# Side-chain replacements in a minibinder against a transcriptional regulator

The binder covers a largely helical surface of its target, a transcriptional regulator, where lysines and arginines lie beside polar side chains and a mostly hydrophobic loop. All structures and changes in binding described here are predictions rather than measurements.

Target sequence: MSKPTDEEIIQVLRDHGNCMTYVVTHWLRDNYKGIKTNYVLRRLKKLEVEGKVKRVKSSYAVQICWEVVQ

Starting minibinder, 89 residues: HLSARERRRALDRRALERLIEIARRKGRRVPADALGAIDRDDEDVDPEVPDETLDEEALREMGVELLYDVMEEMGLGEEDVQEAAAVDQ

At the start, the binder's third helix lies against target T37, N38, L41 and I64, while the acidic loop before it faces target R42, R43 and K46. Each step modifies the current lead, initially the starting design, and its replacements are kept only if the variant ranks higher. Residues belong to the binder unless marked as the target's.

1. D46T with M62R ranks lower than the starting design. In the loop, D46 forms a salt bridge with target R43, while M62 in the third helix rests against target N38 and L41. The variant cannot be placed reliably on the target. Removing an acid and adding an arginine plausibly both suit this basic surface poorly, but their effects are not separated.

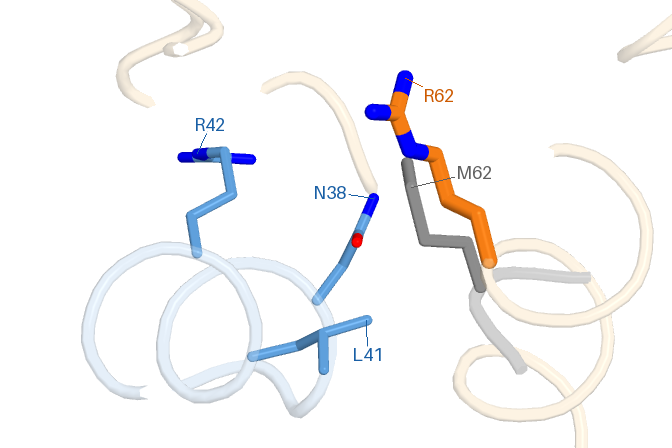
M62R beside target N38, L41 and R42, with the old side chain gray, the new one orange and target residues blue. Throughout, dashed lines are the polar contacts of just the one model drawn; the text follows the consensus of the predictions, so the two can differ.

2. E57A with E78P ranks higher and becomes the current lead. E57, in the third helix, pairs with target R55 and lies against target I64, whereas alanine only grazes them. Position 78, in the fourth helix, has no persistent contact as either residue. M62 gains contact with target R42, but D44 loses its salt bridge to target K3, so the contacts do not readily explain the improvement.

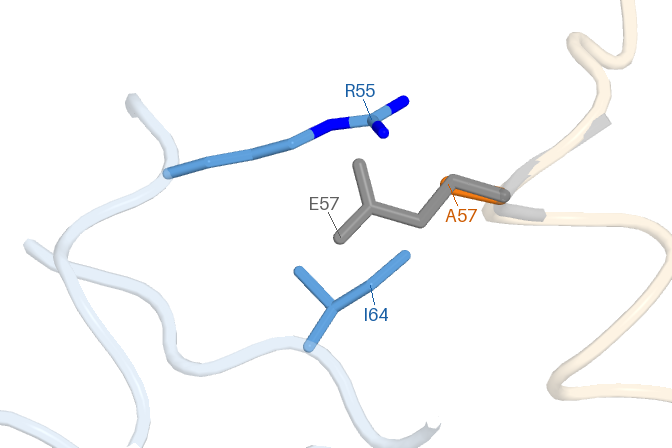
E57A with target R55 and I64.

3. Combining T53E and A57V ranks far lower. T53 in the loop only brushes target K45, A57 is similarly peripheral, and no dependable binding arrangement emerges for the variant. Valine's branched side chain favors helices less than alanine or glutamate does, which may matter, although T53E could equally be responsible.

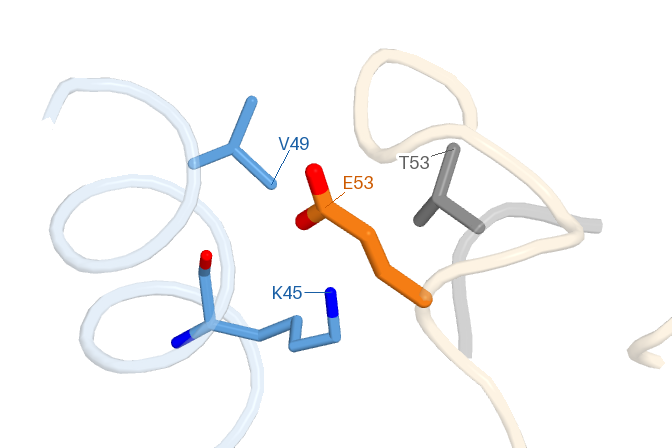
T53E near target K45 and V49, with the variant superimposed on the earlier design's pose.

4. D46G alone ranks far lower. The aspartate lies against target Y39 and pairs with target R43; with glycine, the binder's placement is uncertain. Losing that charge pair and making the loop more flexible are both likely costs.

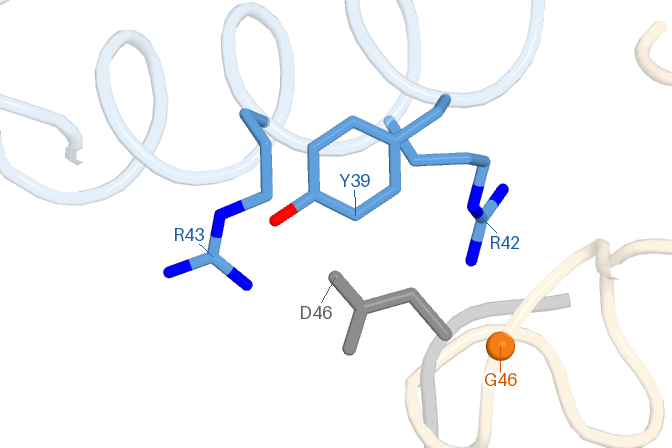
D46G with target Y39, R42 and R43.

5. The variant carrying V49E and A58I ranks lower. V49 sits against target R42 and K46, with a backbone hydrogen bond to the former, while A58 in the third helix lightly meets target L41, R55 and I64. The new contacts cannot be assigned with confidence. Glutamate may sacrifice useful nonpolar packing, or isoleucine may crowd the interface.

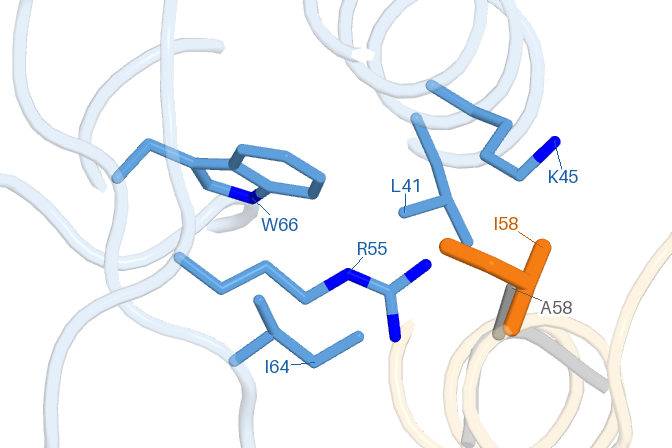
A58I among target L41, K45, R55, I64 and W66.

6. With D41S, the design ranks far lower. D41, in the second helix, has no lasting target contact in the current lead, yet the serine variant has no well-defined position on the target. Direct contacts do not account for this, though the negative charge may help attract the basic surface from a distance.

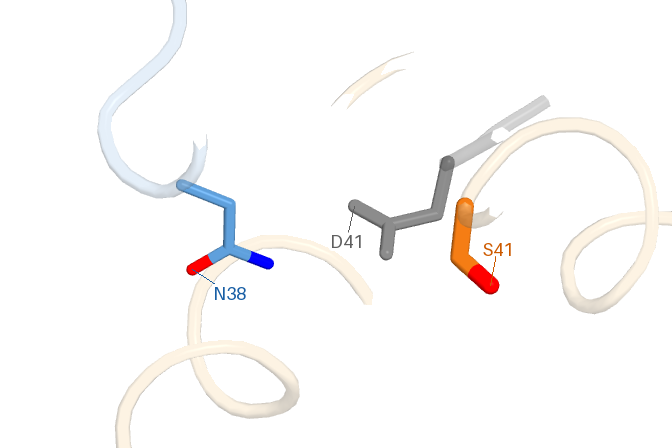
D41S near target N38, with the variant overlaid on the earlier design's pose.

7. D12Q ranks higher and is carried forward. In the first helix, the aspartate makes no consistent contact, and glutamine only skims target N38. Elsewhere, D41 and V45 settle against target N38 and R42, respectively, and D44 regains target K3, while D55 and E61 lose contacts. The benefit therefore appears indirect.

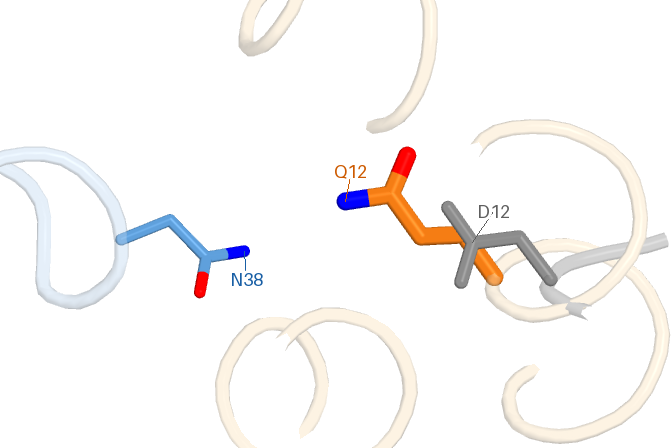
D12Q beside target N38.

8. Together, E65N, Y68F and D69E rank higher, giving a new lead. All lie in the third helix. E65 rests against target T21, T37 and L41, whereas N65 contacts target T37 and N38 and adds a hydrogen bond to the latter. F68 keeps the ring contact with target Y22, and E69 preserves the salt bridge to target R29 and hydrogen bonds to target T37. The new amide hydrogen bond may help, but no replacement is tested alone.

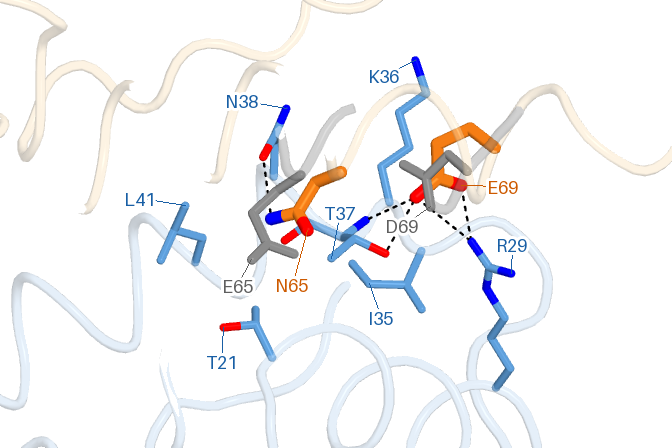
D69E and E65N with target T21, R29, I35, K36, T37, N38 and L41.

9. R8W with D51G ranks far lower. Tryptophan removes a first-helix positive charge close to target R42 but scarcely reaches target N38, and glycine abolishes the loop's salt bridge to target R42. The binder shifts, losing the V49 backbone hydrogen bond and the pairing of D55 with target R55. Any relief of repulsion seems to be outweighed.

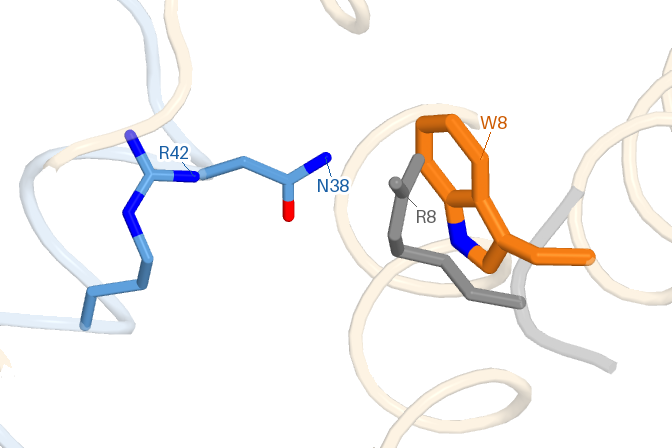
R8W with target N38 and R42.

10. Introducing N65G and A85W lowers the ranking. Glycine gives up the packing and the hydrogen bond to target N38, while position 85, in the fourth helix, remains only marginally in contact with target V62. The lost hydrogen bond and glycine's tendency to destabilize helices offer an explanation, although a cost from tryptophan cannot be excluded.

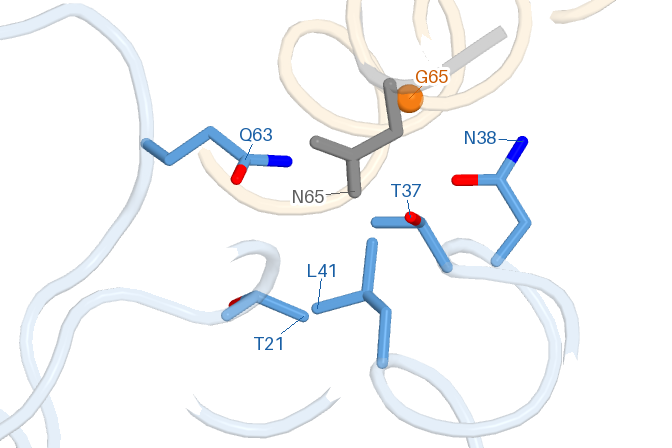
N65G with target T21, T37, N38, L41 and Q63.

11. D41N paired with the reversion E69D ranks far lower. Position 41, which now hydrogen bonds to target N38, does so as either residue, and D69 keeps the links to target R29 and T37. Nevertheless, the binder moves and D46 loses target R43. Since earlier leads tolerate D69 and D41S also fares badly, the missing charge at 41 is the stronger suspect, though this step does not isolate it.

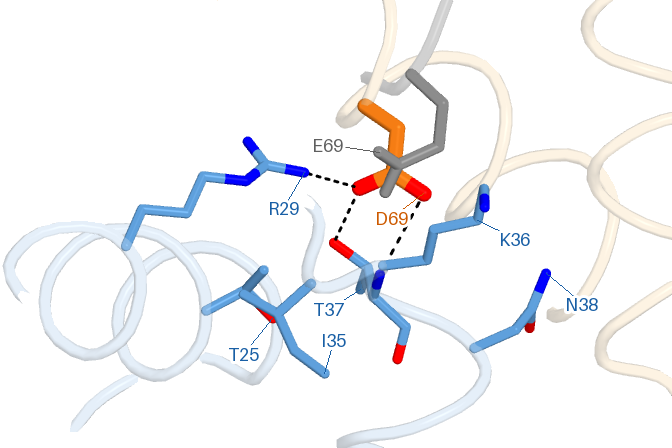
E69D with target T25, R29, I35, K36, T37 and N38.

12. The E61I and M62Q variant ranks far lower. E61 hydrogen bonds to target T21 and the backbone of target I64, and M62 lies across target N38, L41 and R42. No reliable complex is predicted after the change. Isoleucine cannot reproduce glutamate's side-chain hydrogen bonds, a plausible cause alongside any effect of glutamine.

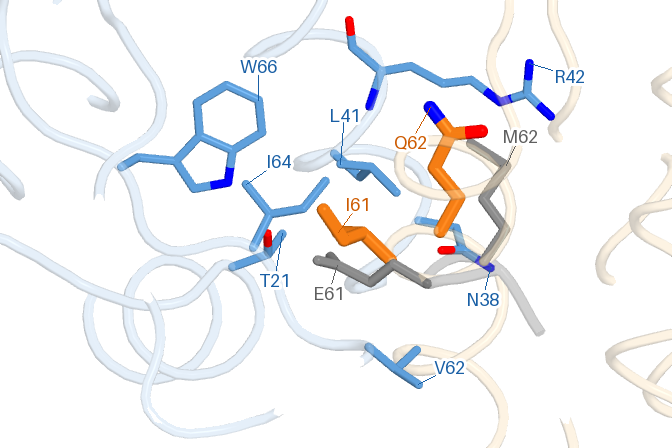
E61I and M62Q with target T21, N38, L41, R42, V62, I64 and W66, with the variant superimposed on the earlier design's pose.

13. E48D with M62N ranks about level with the current lead, which is retained. The shorter acid still pairs with target R43 but no longer lies against target K46. N62 keeps the backbone hydrogen bond to target N38 and adds another hydrogen bond to it, perhaps offsetting lost packing against target L41 and R42.

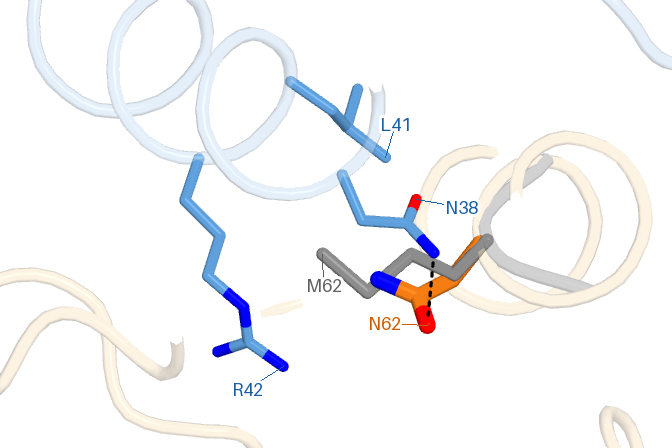
M62N with target N38, L41 and R42.

14. R60E leaves the ranking essentially unchanged and is not kept. Both side chains merely graze target V62 from the third helix, suggesting that charge matters little at this peripheral position.

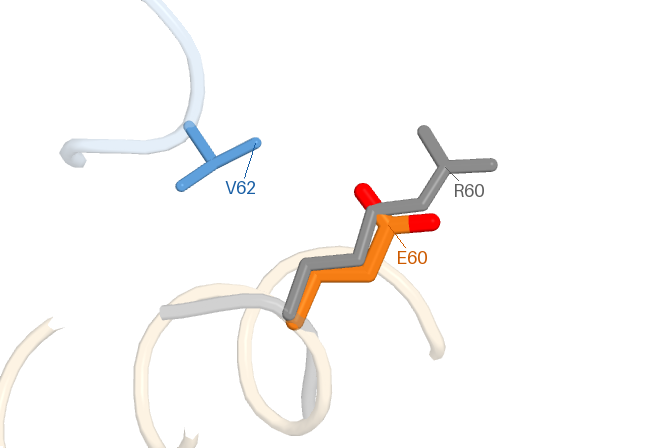
R60E beside target V62.

15. R40A with A85I ranks about the same, so the current lead stands. The faint contacts of second-helix R40 with target K36 and of A85 with target V62 disappear. Q82 also lets go of target Y60 and Q63, apparently at little cost.

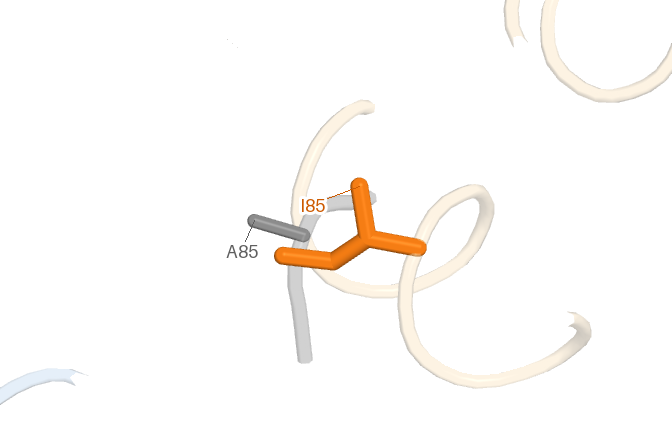
A85I, with no target residue near enough to be drawn.

16. F68Y with D88L ranks higher, and both are kept. The restored tyrosine lies against target Y22, as phenylalanine does. In the fourth helix, D88 has no stable contact, whereas leucine packs against target V62. This added hydrophobic contact is a reasonable explanation, although the two replacements are not separated.

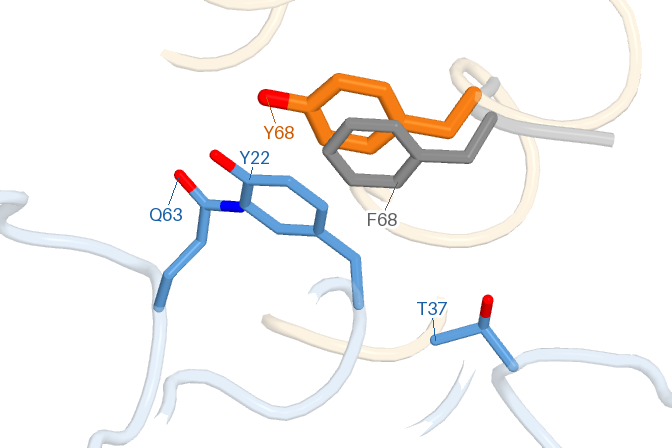
F68Y with target Y22, T37 and Q63.

The design from step 16 is the best overall, ranking far higher than the start with a confidently predicted interface. It carries D12Q, E57A, E65N, D69E, E78P and D88L.

Final sequence: HLSARERRRALQRRALERLIEIARRKGRRVPADALGAIDRDDEDVDPEVPDETLDEAALREMGVNLLYEVMEEMGLGPEDVQEAAAVLQ

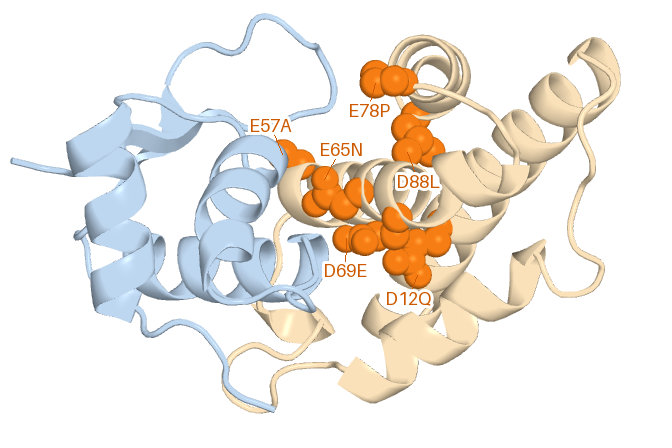
The final complex, with the target pale blue, the binder pale orange and side chains that differ from the start as orange spheres.

The predictions favor a binder that meets this target's basic surface with well-placed acids. The evidence is clearest for aspartate at 41, beside target N38, and at 46, against target R43. D44, E48, D51 and D55 supply further modelled salt bridges, while V45 and V49 provide nonpolar packing against target R42. Negative charge is not favored everywhere: higher-ranking designs drop acids at 12, 57, 65, 78 and 88.

Along the third helix, the favored pattern is a small residue at 57, a hydrogen-bonding glutamate at 61, methionine or possibly asparagine at 62, asparagine at 65, an aromatic ring at 68 and an acid at 69 facing target R29. Leucine at 88 extends the interface over target V62. The predictions argue against neutralizing 41 or 46 and, less certainly because the replacements come in pairs, against glycine at 51 or 65, branched residues at 57, 58 or 61, glutamate at 49 and arginine at 62.